The target is ribose 5-phosphate isomerase A from Pseudomonadota.

Target sequence: MSKKFNAALGAYKMLKEKKGPLVLGIGTGSTTGYFTKEFLPKLKENISDLYSSSKRTTKLLTDLGFTICEYKPGSSIDIYIDGADEVDSNLNLIKGGGGAHTNEKKLAKQSKEFICIIDDKKLVNCLGDFPLPVEISIEKSDSASLSLYNFSKNVTKRESLSDDGNYLYDIHDFKIEDPNMTEKQILSINGVVDVGIFSINKPSVVVVGLELGYRLIES

Starting nanobody, numbered sequentially along the chain: DVQLVESGGGLVQAGGSLRLSCAASGFTSSDYPMYWGRQAPGKGREWVSGIVLDGDVTAYASSVKGRFTISRDNAKNTLYLQMNNLKPEDTALYYCARGAYGSGGEQYWGQGTQVTVSS

The predicted pose of the binder on its target:
Amino acid sequence: MSKKFNAALGAYKMLKEKKGPLVLGIGTGSTTGYFTKEFLPKLKENISDLYSSSKRTTKLLTDLGFTICEYKPGSSIDIYIDGADEVDSNLNLIKGGGGAHTNEKKLAKQSKEFICIIDDKKLVNCLGDFPLPVEISIEKSDSASLSLYNFSKNVTKRESLSDDGNYLYDIHDFKIEDPNMTEKQILSINGVVDVGIFSINKPSVVVVGLELGYRLIES
Amino acid sequence: DVQLVESGGGLVQAGGSLRLSCAASGFTSSDYPMYWGRQAPGKGREWVSGIVLDGDVTAYASSVKGRFTISRDNAKNTLYLQMNNLKPEDTALYYCARGAYGSGGEQYWGQGTQVTVSS
Repeated sequence: MSKKFNAALGAYKMLKEKKGPLVLGIGTGSTTGYFTKEFLPKLKENISDLYSSSKRTTKLLTDLGFTICEYKPGSSIDIYIDGADEVDSNLNLIKGGGGAHTNEKKLAKQSKEFICIIDDKKLVNCLGDFPLPVEISIEKSDSASLSLYNFSKNVTKRESLSDDGNYLYDIHDFKIEDPNMTEKQILSINGVVDVGIFSINKPSVVVVGLELGYRLIES
Repeated sequence: DVQLVESGGGLVQAGGSLRLSCAASGFTSSDYPMYWGRQAPGKGREWVSGIVLDGDVTAYASSVKGRFTISRDNAKNTLYLQMNNLKPEDTALYYCARGAYGSGGEQYWGQGTQVTVSS
């Protein structure tokens, strides 16, 4: 509770200091959801447009009285706000525990700045303690999912589909020593829609919620 | 030097009310996230409530939500905790705290004020 509050507080403080109105992208997850519920309404007059990373986040935003813009190629987002499942010392991320990494990455790609909010237990020396999500098209899942075994013997398929109607797989027990190379390798597999590694579309700042207050890690 | 001095604790019967104050000196409290915490005998510290710099957002532990209200008087550089409908399980040393802030500042705690709720 308090670490999520403090991570969200740090993002709120940074956004409050920006000249508005802002175009924001909002990610999916418990810390990001906390920010959206408790802090985002206080910024309403400084927001011109909102983009959502998932159906779940869209519902939360509309329940709070916000209007959501339809994402179009070429949309420009001033700031993307999201959490992560892991953050390494180079600000590479694992994301997608909630199943939304593909659309989260789309928003991050179109954003001038990416503010990542986490509690301190998400900081790791090497990515991979958290299972790595991979989104795979249903049509090509047989062949594409077999290729995931090149990275670990422990690969599982989730029961639910992504918002875009694709399968979600998790690669367990996989230490990711070179996140950039690994992201590119998995993306090259025919049938892979996206992977939960954010080594190309990294945050410019990570807000780390502490028991009391927050600190910043900047690139 | 940063100082946080709590007052307003005491003995109260269950169902009663108390208002705690935290006088801040050595810094402008409205520039920092401010908190109330508590520690019951033999237990670790428990986060109770927090308030954003200008009072825009407040947050509460689930055990106190609806009963406790955090507030701030910037002119007096003072933080408050209004505690209503007190229960014996609210018995604790209550302290205020200033949080770490971005790339600067350290966490600071006051000495605390004792609240004892009799059944």

All structures and binding outcomes here come from computation, and none has been measured.

For the Y101L mutant, predicted affinity rises relative to the starting design. The start has no reliable pose, whereas the mutant rests Leu101, in CDR3, against target Tyr214. A smaller aliphatic side chain may fit more easily beside that ring. This mutant becomes the incumbent, the design on which further mutations are made.

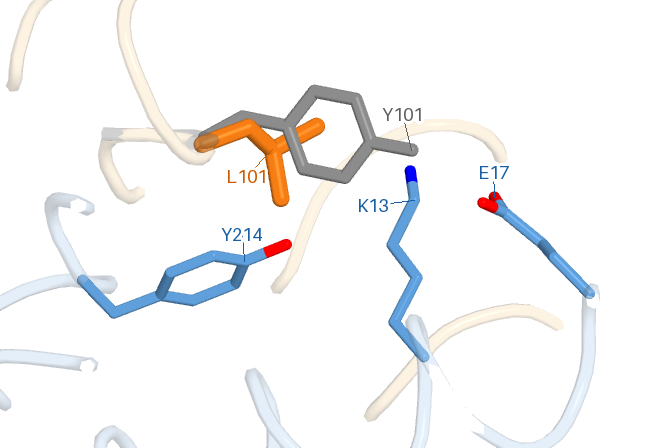
Y101L near target Lys13, Glu17 and Tyr214, with the old side chain gray, the new one orange and target residues blue. Each close-up shows one of several predicted models, with close polar atoms joined by dashes; some don't hold up in repeat predictions, and the text doesn't count them.

L53Y, applied to CDR2, yields a much looser predicted binder. Leu53 lies against target Tyr12, on a helix, and with tyrosine in its place no dependable pose remains. The ring may be too bulky here, and Leu53 stays.

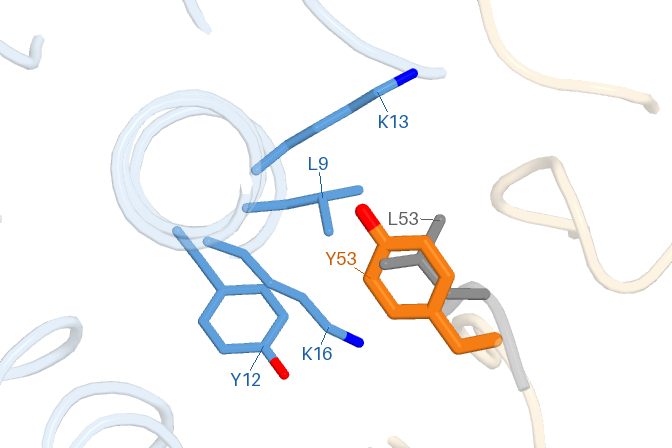
L53Y beside target Leu9, Tyr12, Lys13 and Lys16.

Q107M in CDR3 is expected to lower affinity sharply. Gln107 touches target Leu212 and hydrogen-bonds to its backbone. Methionine is similarly long but cannot donate that bond, and the mutant has no convincing placement. The incumbent stands.

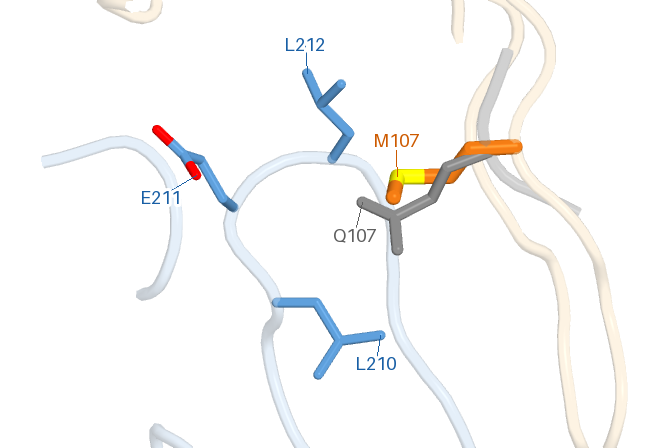
Q107M with target Leu210, Glu211 and Leu212.

Per the model, binding after A100P moves far below the incumbent's. The backbone of CDR3 Ala100 hydrogen-bonds to those of target Leu212 and Tyr214. Proline lacks an amide hydrogen, which may explain why the pose becomes uncertain in this background. Ala100 is retained.

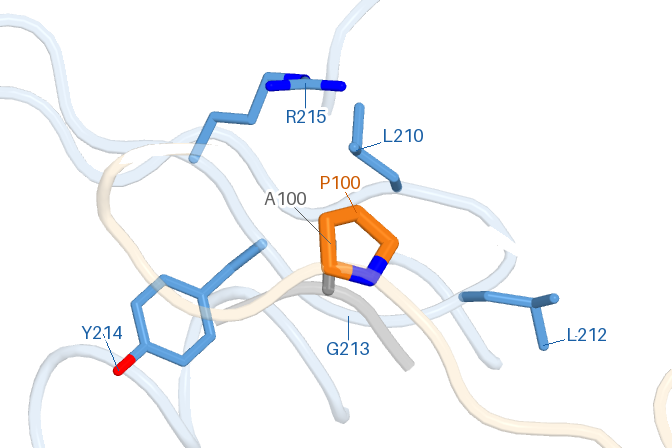
A100P near target Leu212, Gly213 and Tyr214.

For the Q107E mutant, predicted affinity falls steeply. Glutamate keeps glutamine's shape but replaces the amide that bonds to the backbone of target Leu212 with a charged group that only accepts hydrogen bonds. No clear pose emerges, and the mutation is dropped.

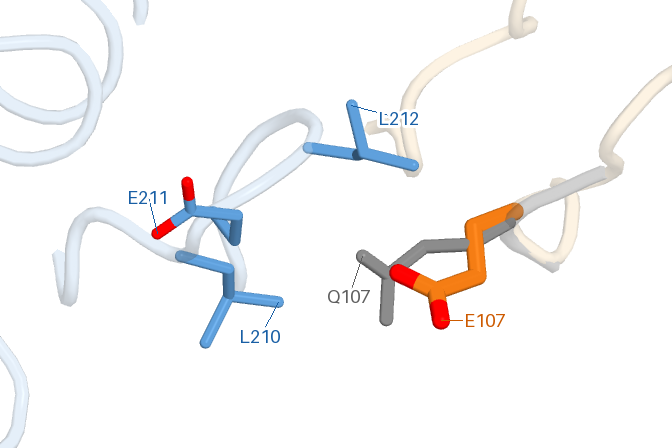
Q107E with target Leu210, Glu211 and Leu212.

G105E, applied to CDR3, yields a looser binder in the model. Gly105 grazes target Arg215, but glutamate forms no lasting contact, let alone a salt bridge. Although binder Leu101 gains a backbone hydrogen bond to target Tyr214, losing glycine's flexibility may cost more. Gly105 stays.

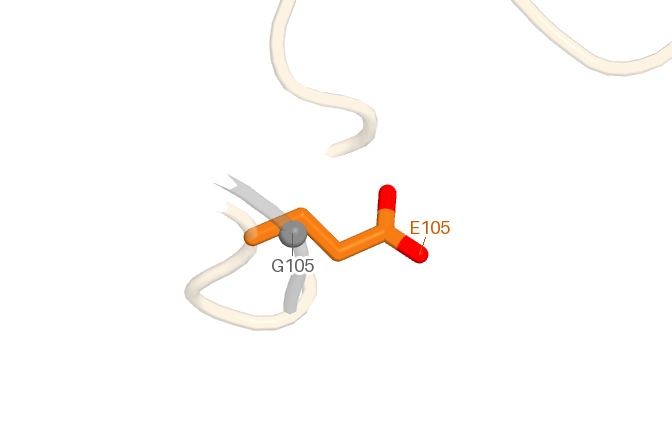
G105E, with no target residue near enough to draw.

G99Y+Q107R in CDR3 is expected to lower affinity. The binder adopts a different pose: Gly99 brushes target Leu212 and Gly213, whereas Tyr99 lies against target Ser147. Arg107 loses glutamine's hold on target Leu212 and finds no stable partner. Neither mutation can be blamed alone, and both are discarded.

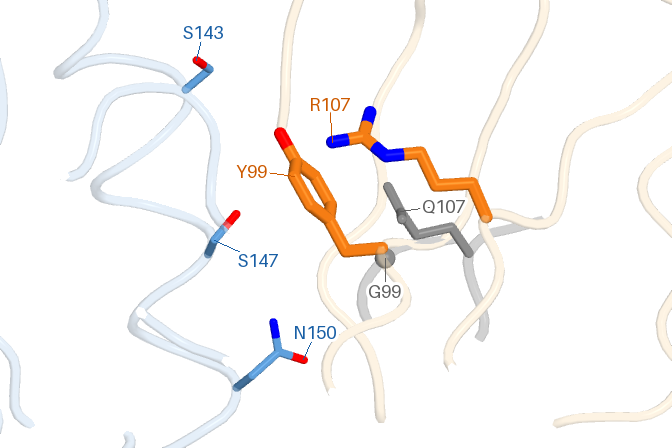
G99Y+Q107R near target Ser143, Ser147 and Asn150, with the old binder laid onto the new pose.

Per the model, binding after L101V+Q107A moves strongly upward. Val101 still meets target Tyr214, and Ala107 still meets target Leu212 despite giving up glutamine's hydrogen bond. Compact nonpolar side chains may let CDR3 sit more snugly, though the separate contributions are unknown. This double mutant becomes the incumbent.

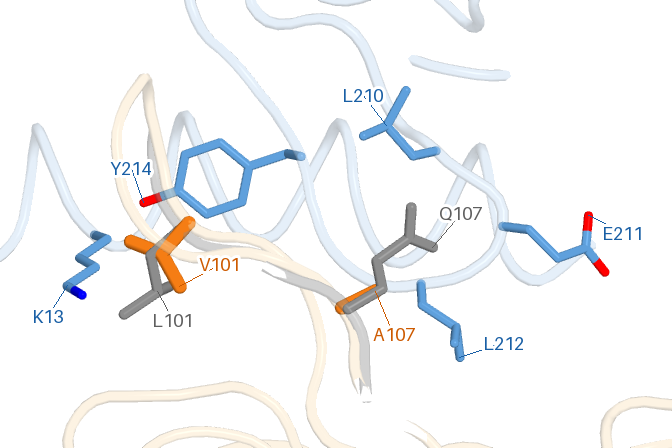
L101V+Q107A with target Lys13, Leu212 and Tyr214.

For the A59I+G102Y mutant, predicted affinity falls far below the incumbent's. In CDR2, Ile59 keeps alanine's contact with target Phe5 and also reaches target Tyr34. In CDR3, Tyr102 leans on target Leu216 but loses glycine's backbone hydrogen bond with target Tyr214. The added packing apparently fails to compensate, and neither mutation is kept.

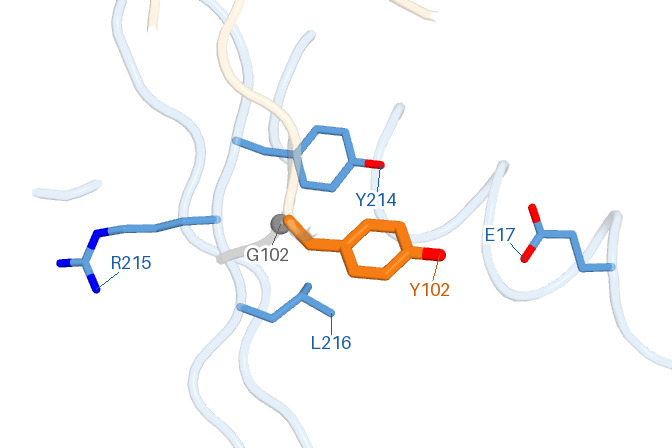
G102Y beside target Tyr214, Arg215 and Leu216.

Y35F, applied to CDR1, yields a much looser predicted binder. Both rings pack against target Phe5, Asn6 and Leu212, but only tyrosine hydrogen-bonds to target Asn6 and the backbone of target Gly213. Since only the hydroxyl is removed, those bonds probably account for the difference. Tyr35 stays.

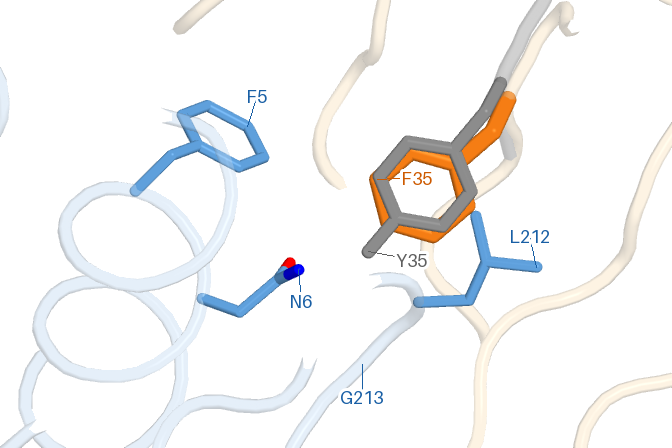
Y35F among target Phe5, Asn6, Leu212 and Gly213.

Y35T+V101L is expected to lower affinity greatly. No trustworthy pose remains to support the former contacts of Tyr35, or that of Val101 with target Tyr214. Threonine is probably too short to replace tyrosine, though the return to leucine may also contribute. The incumbent stands.

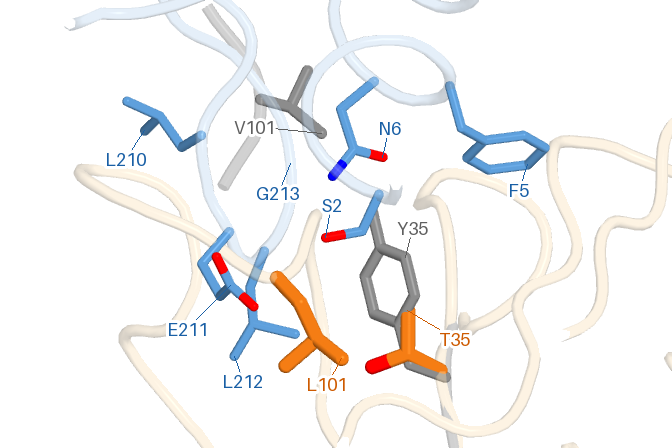
Y35T+V101L laid onto the earlier design's pose, near target Phe5, Asn6, Leu212 and Gly213.

Per the model, binding after G102W moves sharply downward. Like tyrosine, tryptophan trades the backbone bond with target Tyr214 for contact with target Leu216. Position 59 is unchanged here, so a large ring at 102 is enough to do harm, probably by prying the backbones apart. Gly102 is retained.

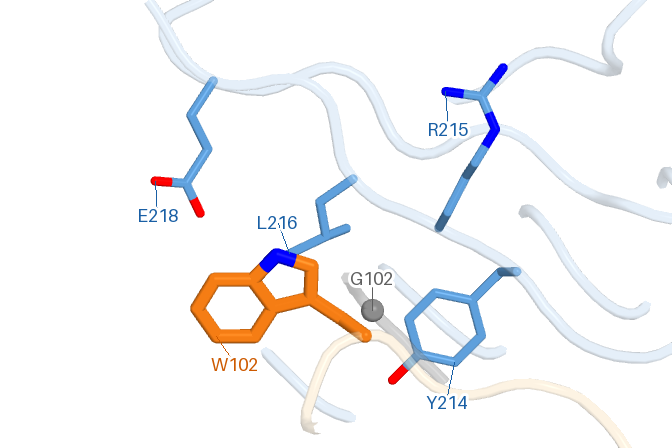
G102W beside target Tyr214, Arg215, Leu216 and Glu218.

For the A107E mutant, computed affinity falls heavily. Glutamate touches target Leu212 just as alanine does, so no lost contact explains the result. Holding a charge against a hydrophobic side chain is a plausible cost, consistent with Q107E. Ala107 stays.

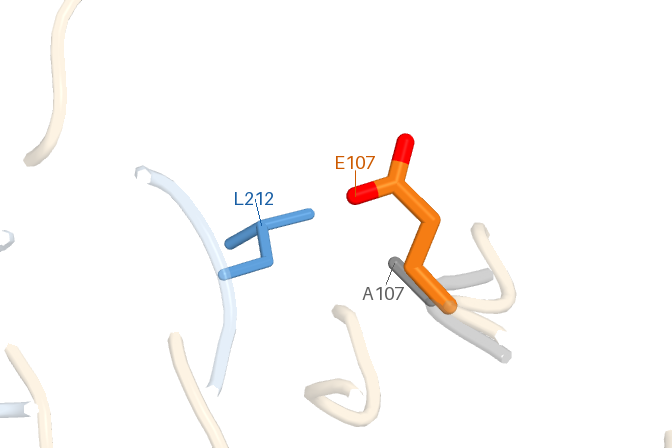
A107E next to target Leu212.

A100P+G105N, applied to CDR3, yields a looser predicted binder. Pro100 keeps the backbone bond with target Tyr214 but loses the one with target Leu212. Asn105 only skims target Arg215, where glycine now has no stable contact. Either mutation could be responsible, and both are dropped.

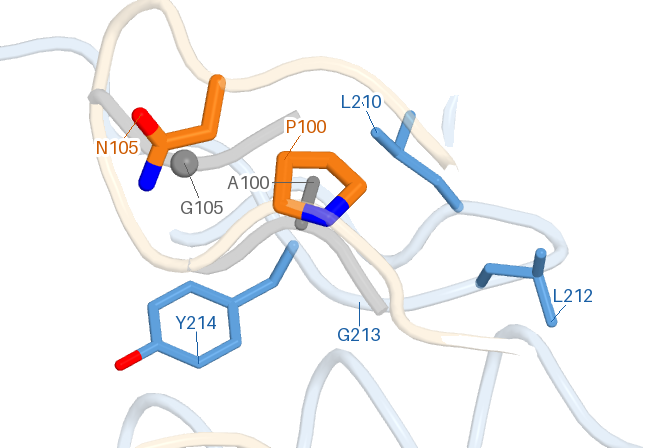
A100P+G105N with target Leu210, Leu212, Gly213 and Tyr214.

D56P in CDR2 is expected to lower affinity severely. Asp56 packs against and hydrogen-bonds to target Tyr12, and forms a salt bridge with target Lys16. Uncharged proline offers only a glancing contact with target Lys42. Binder Gly102 also loses its bond with target Tyr214, suggesting that the disturbance spreads. Asp56 stays.

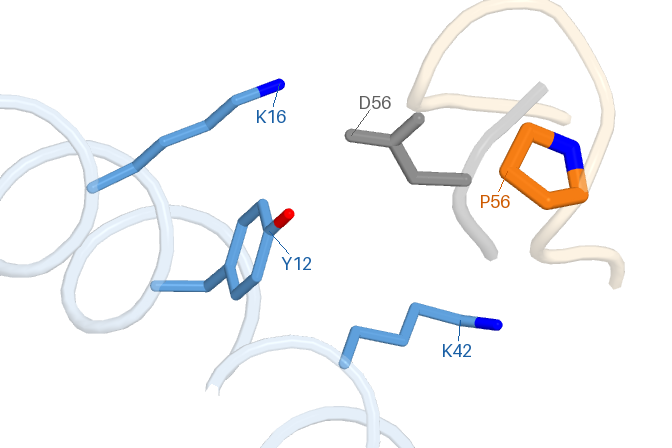
D56P near target Tyr12, Lys16 and Lys42.

Per the model, binding after S29F moves upward. Neither residue at this CDR1 position touches the target consistently, and binder Asp56 even loses its hydrogen bond to target Tyr12. The contacts do not explain the gain, although an effect on loop shape is possible. This mutant becomes the incumbent.

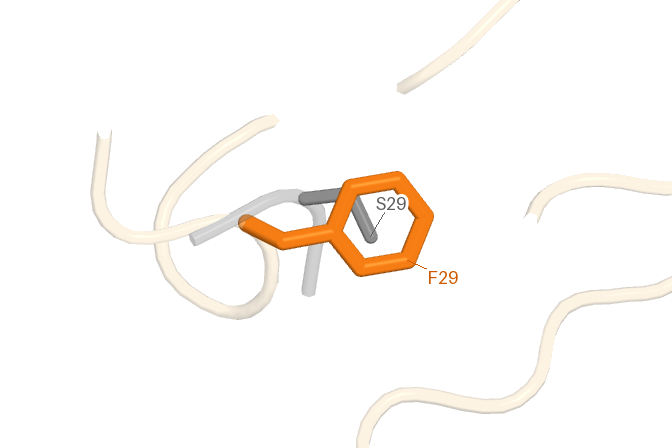
S29F, with no target residue close enough to show.

For the R98K mutant, predicted affinity stays about level. Arg98, at the base of CDR3, makes marginal contact with target Leu212. Lysine keeps the charge but loses that contact, while binder Leu53 gains one with target Leu9. These shifts seem to matter little, and the incumbent stands.

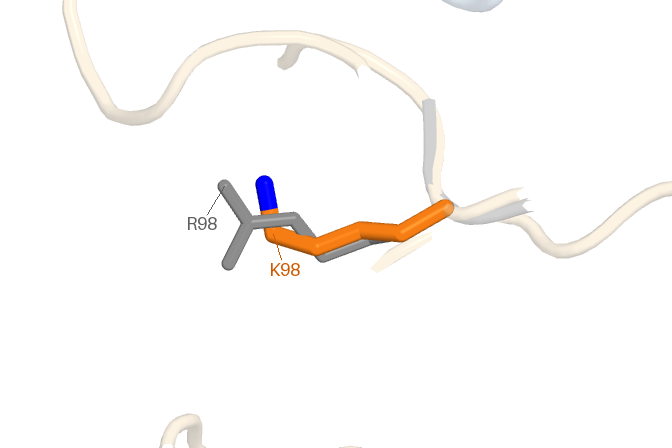
R98K, with no target residue within drawing range.

A100P, applied to this incumbent, yields a roughly equivalent predicted binder. Pro100 again keeps only the backbone bond with target Tyr214, but now nestles against target Leu212, Gly213 and Arg215, while binder Ala107 loses touch with target Leu212. The new packing may offset the losses, so a mutation's cost appears to depend on its background. Ala100 is kept.

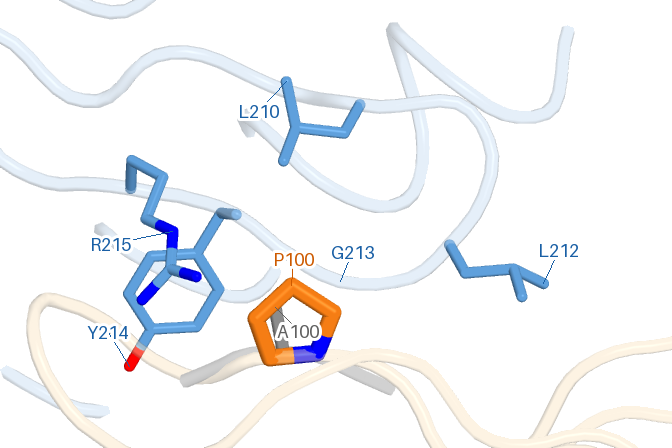
A100P among target Leu212, Gly213, Tyr214 and Arg215.

The best design overall carries S29F+Y101V+Q107A. It has a confidently modelled interface and is predicted to bind far better than the start.

Final sequence: DVQLVESGGGLVQAGGSLRLSCAASGFTFSDYPMYWGRQAPGKGREWVSGIVLDGDVTAYASSVKGRFTISRDNAKNTLYLQMNNLKPEDTALYYCARGAVGSGGEAYWGQGTQVTVSS

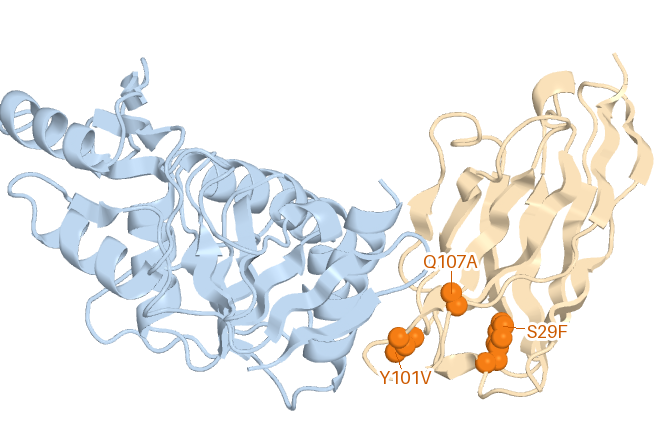
The final complex, with the target pale blue, the binder pale orange and side chains that differ from the start as orange spheres.

The predictions favor a binder whose CDR3 lies close along target residues 212 to 215. Binder Ala100 and Gly102 supply backbone hydrogen bonds, while compact nonpolar Val101 and Ala107 meet target Tyr214 and Leu212, the latter also covered by binder Ala97 and Trp109. Position 35 calls for tyrosine, with its ring for packing and its hydroxyl for target Asn6 and Gly213.

On the target's helices, the favored binder sets nonpolar Pro33, Val52, Val57 and Ala59 against the patch formed by target Phe5, Leu9 and Phe39, with binder Leu53 against target Lys13. An aspartate in CDR2 engages target Tyr12 and Lys16, a role filled by Asp56 earlier and Asp54 in the final design. Phenylalanine is preferred at binder position 29, without evident contact.

The predictions disfavor aromatic rings at binder positions 53 and 102, long or charged side chains at 107, glutamate at 105, proline at 56 and loss of the Tyr35 hydroxyl. Proline at 100 is tolerated only in the final background, and brings no predicted gain there.